Student: How does a small protein grip a surface where greasy side chains lie among charged ones? That is the problem posed by this site on an FtsK gamma domain-containing protein from Fimbriiglobus ruber, and the binder is a 79-residue minibinder.

Target sequence: MTKALIGGNSVEQLKSIIARVEKLEEEKAGIAADIRDIFAEAKGNGFDVKAIRSIIKIRKMDASEREEAETVLDTYLHALGMVPEFEAFDEAKEQAVENESADQLAKPDGHYLQAVTLVVLDRNASASYLQRLLKIRYNHAAELIERMEREGIVGPANHLGKREVLRKPEGEAA

Starting binder: GEFVNWTPAERREAIEEIRQMVYLFYIAVVRGVLTRSEIESFYEAIEARLAQFGPSESLEVLRLRIRLRRAYERYLRRQ

Structure prediction before any mutation:
Amino acid sequence: MTKALIGGNSVEQLKSIIARVEKLEEEKAGIAADIRDIFAEAKGNGFDVKAIRSIIKIRKMDASEREEAETVLDTYLHALGMVPEFEAFDEAKEQAVENESADQLAKPDGHYLQAVTLVVLDRNASASYLQRLLKIRYNHAAELIERMEREGIVGPANHLGKREVLRKPEGEAA
Amino acid sequence: GEFVNWTPAERREAIEEIRQMVYLFYIAVVRGVLTRSEIESFYEAIEARLAQFGPSESLEVLRLRIRLRRAYERYLRRQ
Repeated sequence: MTKALIGGNSVEQLKSIIARVEKLEEEKAGIAADIRDIFAEAKGNGFDVKAIRSIIKIRKMDASEREEAETVLDTYLHALGMVPEFEAFDEAKEQAVENESADQLAKPDGHYLQAVTLVVLDRNASASYLQRLLKIRYNHAAELIERMEREGIVGPANHLGKREVLRKPEGEAA
Repeated sequence: GEFVNWTPAERREAIEEIRQMVYLFYIAVVRGVLTRSEIESFYEAIEARLAQFGPSESLEVLRLRIRLRRAYERYLRRQ
């Protein structure tokens, strides 16, 4: 069966395919060497090779993908405490326990809409969760959650103090 | 001008708060977790915070203005 398919013409086709691949592999290796030489020249002239590589990667990305990735990265570093604000949040939490009279009333729509976004996204209607992420006092976070209950975004607290998140993302609830 | 005169620490805090607002606005647009009226209110709230900085601000503030506008343009294209 397979022997009838490996005739003289098939053998010549296979040899031709292999030769073309090997030729392109040689050219690819030569190009790779030239690229290394160019980076060595740039380093010798005082350029930052890491920065050049980063610029090339960025130029290959679509413009909107680049903006989205940069925004998400900045926010993840912030949320993971890899920036001073996460450390300041922990310090402010300890300080807030000591300064219970310092109650900040944020503009309702600003903190509220951030809170709704977090609650619906993570399906977590905990006041302590909002307090930590929004850097607001517990009483303010609790008021935001009570507003969400009035507006039908979350359900009432059960016997464990947990609430069901009732709103679904637009694309899923259809 | 009626721009806010912050200490350097207060300014950094305001910028980081706005950065979080812009991120959450972007996520709200992409994931569809807010209603149309809520998206418009959120955009206006962030614009109000950015207006507290002068028109000639640092790269940090300019970057936030650009990210907000691009997120809002993404929202408008999906309408």

Tutor: It has to cover the nonpolar groups without leaving charges buried and unpaired. All structures and outcomes here are computed, and none has been checked by experiment. At the start, the binder's first helix lies against the target's Gln114, Thr117, Leu118 and Leu121, with a loop and a second helix adding contacts. Each mutant is built on, and compared with, the best design so far.

Student: What about L24F+S41V? Binder Leu24 rests on target Gln114, Thr117 and Leu118, while binder Ser41 grazes Asp109 and Leu113.

Tutor: The modelled interaction is essentially unchanged, so the starting design stays. Phe24 also reaches target Leu134, and Val41 meets Leu113. But the binder shifts, losing its Gln20 hydrogen bond and Ile27 contact, which may cancel the added packing.

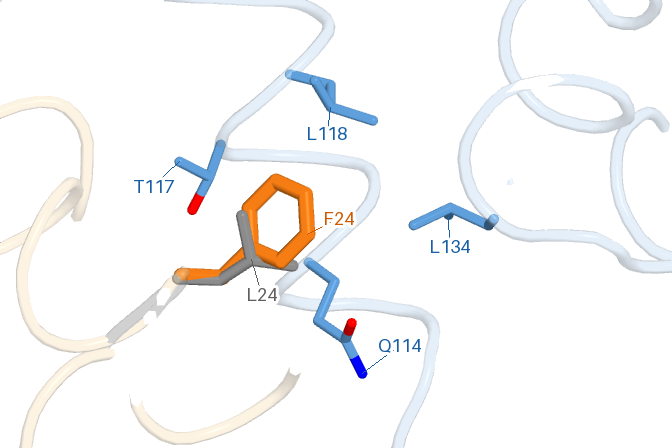
L24F near target Gln114, Thr117, Leu118 and Leu134, with the old binder overlaid on the new pose, the old side chain gray, the new one orange and target residues blue. The close-ups each come from a single predicted structure, whose polar contacts are dashed; the text goes by what most predictions agree on, which may be fewer bonds.

Student: And Q20R+Y26R? Binder Gln20 hydrogen-bonds to the backbone of target Leu133, and Tyr26 has no steady partner.

Tutor: A predicted gain, and both are carried forward. In a different pose, Arg20 lies against target Leu134 and hydrogen-bonds to its backbone, while Arg26 forms salt bridges with target Glu70 and Asp74. Positive charge plausibly suits that acidic patch, though either substitution could be responsible.

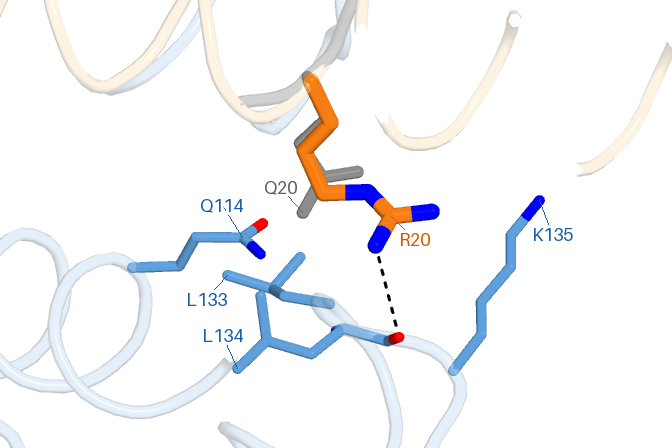
Q20R near target Gln114, Leu133, Leu134 and Lys135, with the old binder overlaid on the new pose.

Student: What does R19Y+E38A do? Binder Arg19 pairs with target Glu91. Binder Glu38 touches Leu113 and pairs with Arg167, though it also lies near the like-charged Glu151.

Tutor: The modelled interaction gets far weaker, and no reliable pose emerges. Removing two salt bridges at once may be the cause, but their shares cannot be separated.

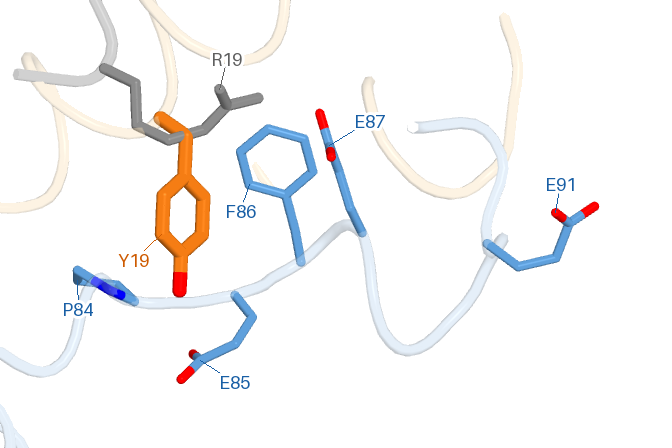
R19Y near target Phe86, Glu87 and Glu91.

Student: How about L34F+E38Q? Leu34, in the binder's loop, sits on target Val116, and Glu38 has its bridge to Arg167.

Tutor: A large predicted loss, again with no trustworthy placement. Glutamine keeps glutamate's shape but lacks its charge, and phenylalanine may crowd the loop. Either could contribute.

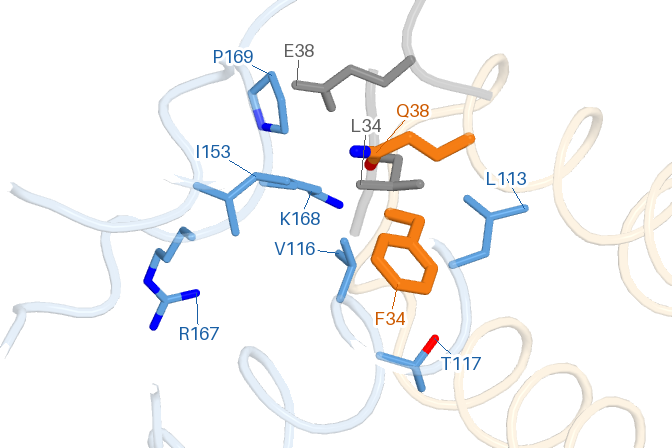
L34F+E38Q near target Leu113, Val116, Thr117 and Arg167.

Student: What of I27L+G32R? Binder Ile27 touches target Leu121, and Gly32 makes a backbone hydrogen bond with target Glu170.

Tutor: The modelled interaction strengthens, making this the best design so far. Arg32 keeps the backbone bond and lays its side chain along Glu170, while Leu27 only brushes target Thr75 and Leu121. The pose shifts, and binder Arg20 gains a hydrogen bond to Gln114. These added contacts may explain the gain, though neither substitution is tested alone.

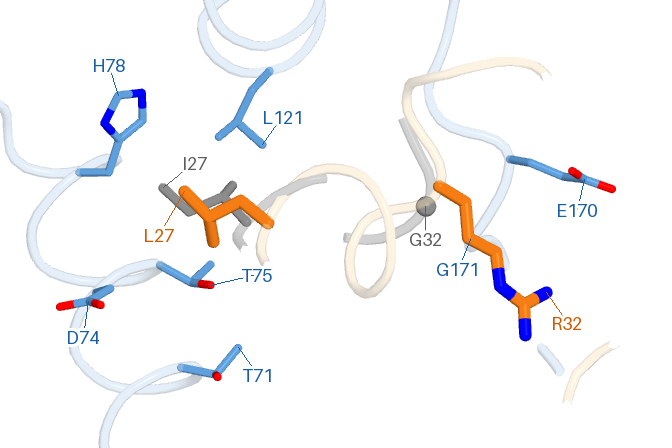
I27L+G32R near target Thr75, His78, Leu121 and Glu170.

Student: And Y23L+S41A? Binder Tyr23 rests on target Asp74 and Phe86, and Ser41 hardly reaches Leu113.

Tutor: That gives a predicted loss. Leu23 finds no steady partner, and Ala41 remains marginal. The binder moves, gaining contacts through Leu59, Arg63 and Ile66 but losing others, including the bridge from its Arg26 to target Glu70. The rearrangement may matter more than the missing ring itself.

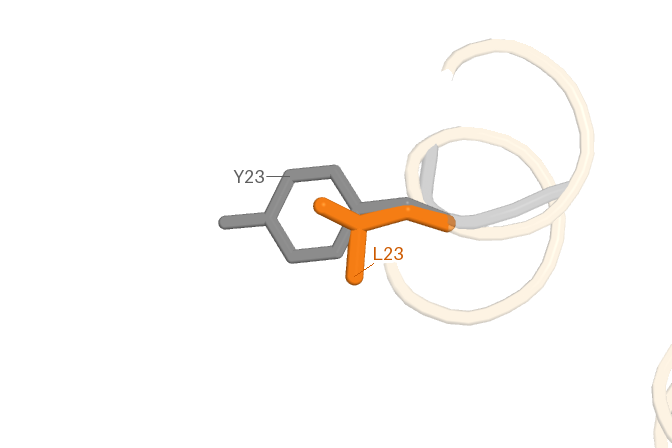
Y23L with the old binder overlaid on the new pose, and no target residue close enough to draw.

Student: What happens with R31Y+E38D? Binder Arg31 lies on target Leu121, and Glu38 still pairs with Arg167.

Tutor: The modelled interaction weakens sharply. Tyr31 keeps Leu121 and adds hydrogen bonds to target Thr75 and the backbone of Glu170 and Gly171, while binder Arg32 loses its backbone bond. Asp38 touches Leu113 but no longer bridges to Arg167, presumably being too short. Every mutant that replaces Glu38 fares much worse, which implicates it, though each carries another substitution.

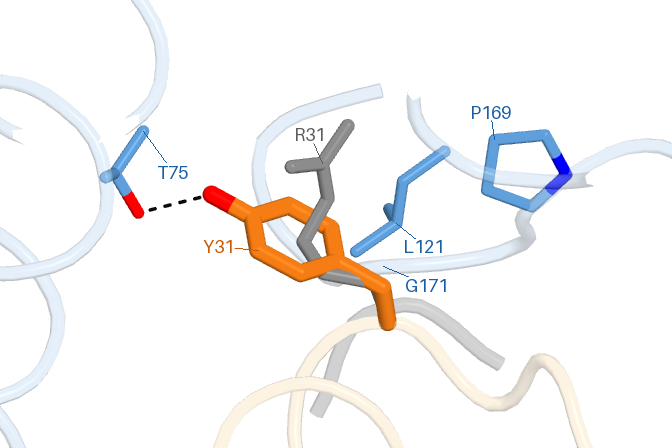
R31Y near target Thr75, Leu121, Pro169 and Gly171.

Student: How does R12M+R26L fare? Binder Arg12 has no steady contact, and Arg26 pairs with target Glu70.

Tutor: It comes out as a predicted loss. Neither new side chain holds on to the target, and the pose shifts. Leucine cannot complement the acidic patch, so position 26 is the likelier cause.

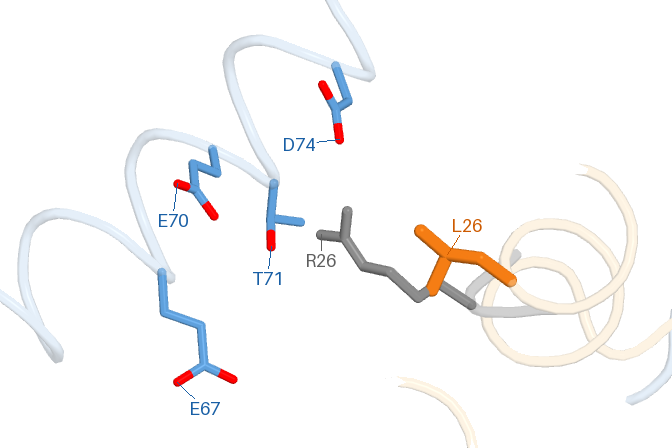
R26L near target Glu67, Glu70, Thr71 and Asp74.

Student: What about L24Y+F42M? Binder Leu24 now touches target Phe86, Gln114, Thr117 and Leu118, and Phe42 covers Leu113 and Gln114.

Tutor: The modelled interaction gets weaker. Met42 keeps both partners, but in a shifted pose Tyr24 gives up Phe86 and Thr117 and picks up Leu134. Since the mutant with phenylalanine there held level, tyrosine's hydroxyl may be a worse problem than its ring.

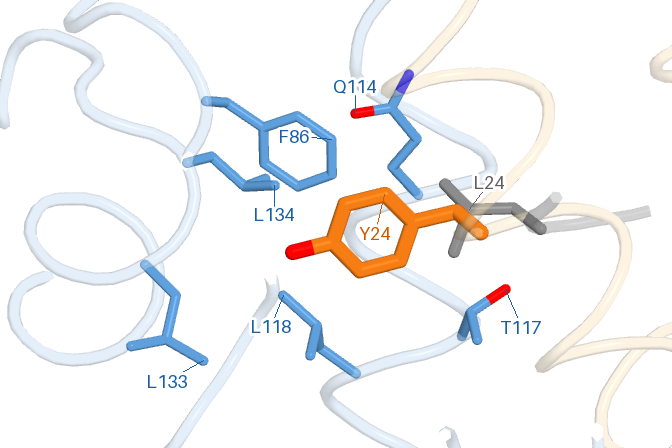
L24Y near target Phe86, Thr117, Leu118 and Leu134.

Student: And E10Q+E13V? Binder Glu10 has no steady partner, and Glu13 skims target Lys93.

Tutor: The pair brings a predicted gain and joins the best design so far. Val13 settles against target Ala92, and Gln10 just reaches Ser101. A small nonpolar contact may help, as may shedding two negative charges near an acid-rich stretch of the target.

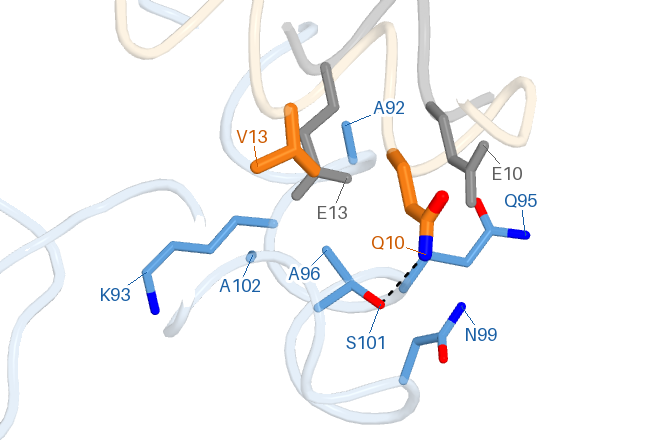
E10Q+E13V near target Ala92, Lys93 and Ser101.

Student: What does L27R+V33F do? Binder Leu27 now rests on target Asp74 and His78. Binder Val33 nestles among Thr117, Val120, Leu121 and Pro169, and its backbone bonds to Arg167.

Tutor: A weaker modelled interaction results. Phe33 keeps those contacts and adds packing on Arg167, while Arg27 turns to Leu121. The pose shifts, and the backbone bond to target Glu170 passes from binder Arg32 to Arg31. The ring may be oversized, or the new charge poorly placed beside a leucine.

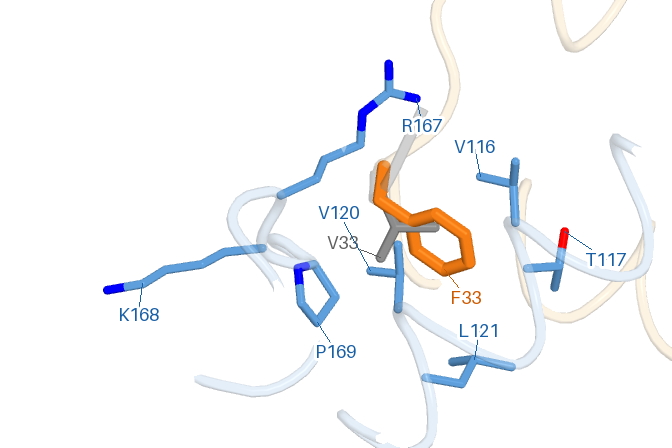
V33F near target Thr117, Val120, Leu121, Arg167 and Pro169.

Student: How about R12L+R74S? Binder Arg12 is unengaged, and binder Arg74, on the third helix, grazes target Glu68 and Thr71.

Tutor: There is no real predicted change, so neither is kept. Leu12 meets target Ala92, and Ser74 brushes Glu67. Both positions seem peripheral, which supports blaming the earlier R12M+R26L loss on position 26.

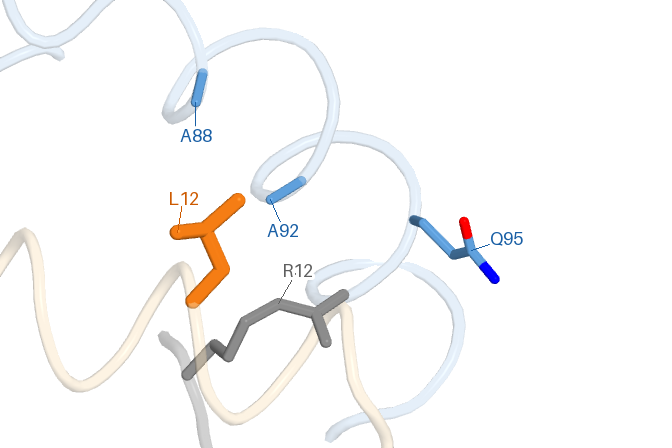
R12L near target Ala88, Ala92 and Gln95.

Student: And F42M+R67Q? Binder Phe42 covers target Leu113 and Gln114, and binder Arg67 has no steady contact.

Tutor: The modelled interaction holds level, and the best design so far stands. Met42 covers the same residues, while Gln67 barely reaches target Glu67 and Glu70. Methionine seems an adequate stand-in, which points to Tyr24 in the earlier L24Y+F42M loss.

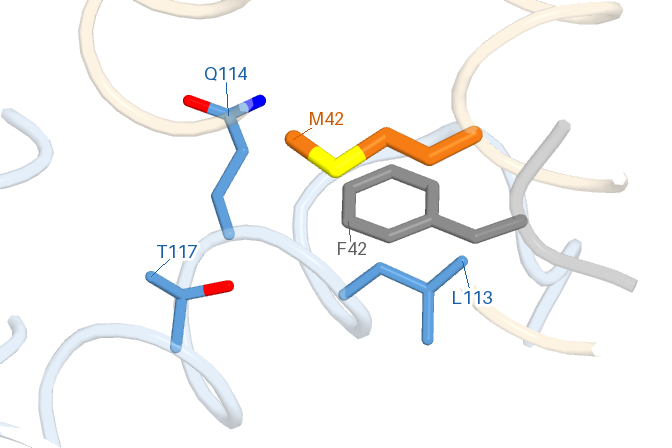
F42M near target Leu113, Gln114 and Thr117.

Student: What of Y23E+R49Y? Binder Tyr23 now touches target Asp74 and Pro84 and hydrogen-bonds to His78. Binder Arg49 bonds to the backbone of Leu105.

Tutor: Neither a predicted gain nor a loss, so it is set aside. Both new residues lack steady partners, and binder Arg26 loses target Asp74. However, the shifted binder puts its Leu62 on Thr75 and Ala79 and pairs its Arg63 with Glu68, which may compensate. Tyr23 therefore looks replaceable in some settings.

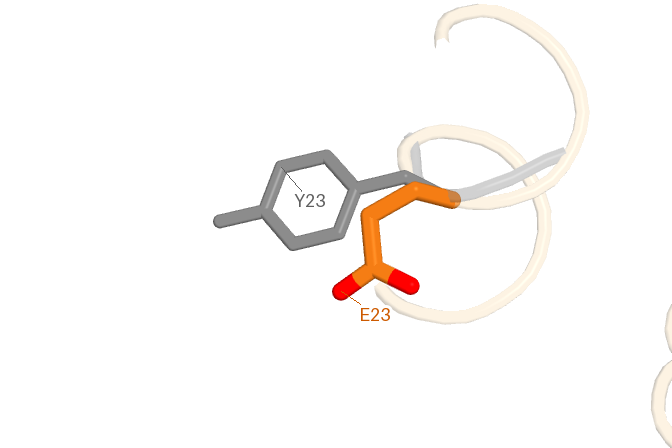
Y23E with the old binder overlaid on the new pose, and no target residue near enough to show.

Student: What happens with R32Q+L34F? Binder Arg32 lies along target Glu170 and bonds to its backbone, and Leu34 sits on Val116.

Tutor: The predicted loss is large. Gln32 keeps both interactions, and Phe34 spreads over target Leu113, Val116 and Thr117, but binder Val33 loses Thr117 and Pro169. The ring probably displaces its neighbour. Both mutants containing L34F fare far worse, although the lost charge at position 32 could also count here.

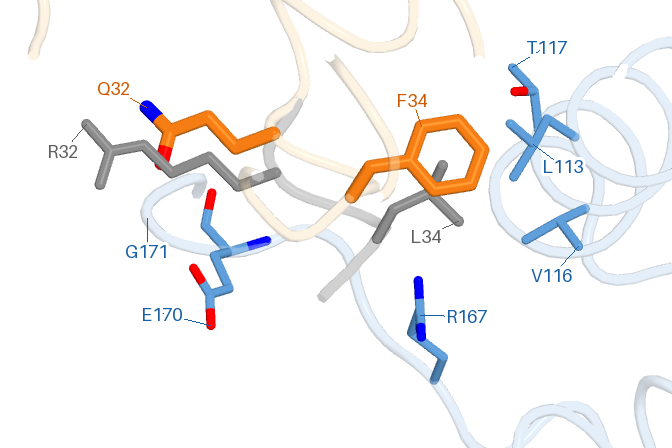
R32Q+L34F near target Leu113, Val116, Thr117 and Glu170.

Student: How does E17K+A28V fare? Binder Glu17 has no steady partner, and Ala28 touches target Thr117.

Tutor: The modelled interaction weakens, even though Lys17 bridges to target Glu98 and the binder's N-terminal end gains contacts with Val97 and Glu100. Val28 stays on Thr117, but the pose shifts and binder Tyr23 leaves Asp74. Valine may be too bulky there, though the contacts do not settle the cause.

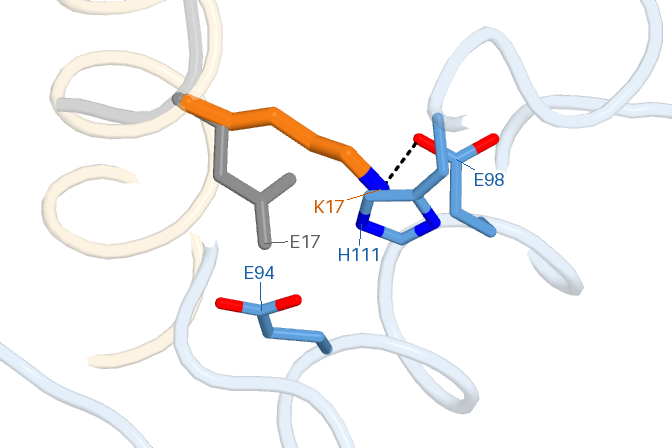
E17K near target Glu94, Glu98 and His111, with the old binder overlaid on the new pose.

Student: And M21F+R70T? Binder Met21 rests on target Gln114, and binder Arg70 pairs with target Glu67.

Tutor: A predicted loss. Phe21 still touches Gln114, but Thr70 has no partner, and binder Leu24 slips off Thr117. The missing salt bridge, the disturbed packing or both could be responsible.

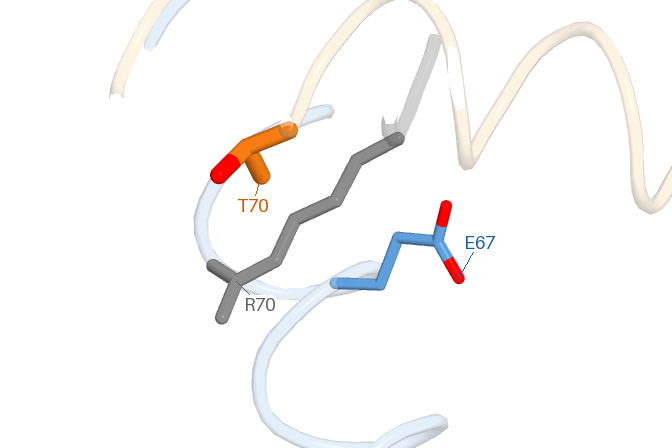
R70T near target Glu67.

Student: Which design comes out best overall?

Tutor: The one carrying E10Q+E13V+Q20R+Y26R+I27L+G32R. Its predicted interaction is far stronger than the starting design's, and its interface is modelled with confidence.

Final binder: GEFVNWTPAQRRVAIEEIRRMVYLFRLAVVRRVLTRSEIESFYEAIEARLAQFGPSESLEVLRLRIRLRRAYERYLRRQ

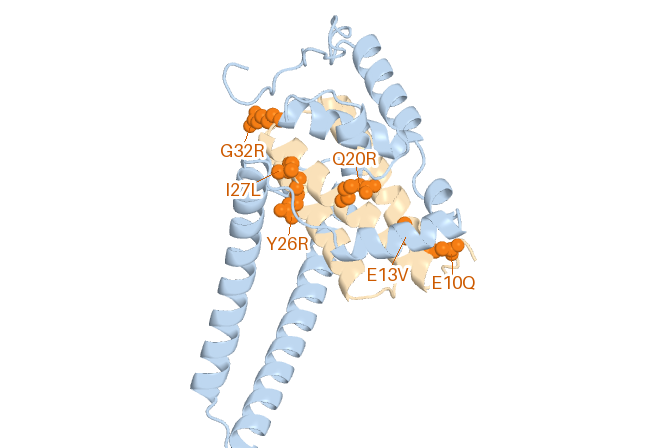
The whole final complex, with the target pale blue, the binder pale orange and side chains that differ from the start as orange spheres.

Student: So what does this target want from a binder?

Tutor: The predictions favor a snug, mostly nonpolar centre: binder Leu24, Ala28, Val33 and Leu34 against the target helix running from Gln114 to Leu121, with phenylalanine or methionine at position 42 over Leu113.

Around it, they favor long polar side chains with matching partners. Binder Glu38 reaches target Arg167, and binder Arg26 and Arg70 face the acidic helix bearing Glu67 and Asp74. Binder Arg20 bonds to Gln114, while the loop backbone bonds to Arg167 and Glu170, with Arg32 lying along the latter. At the edge, binder Val13 suits target Ala92.

Because substitutions come in pairs, the cautions are inferences: avoid shortening or neutralizing Glu38, removing the charge at position 26, placing tyrosine at 24, or forcing rings into 33 and 34. Extra contacts often bring no predicted gain when they displace existing ones.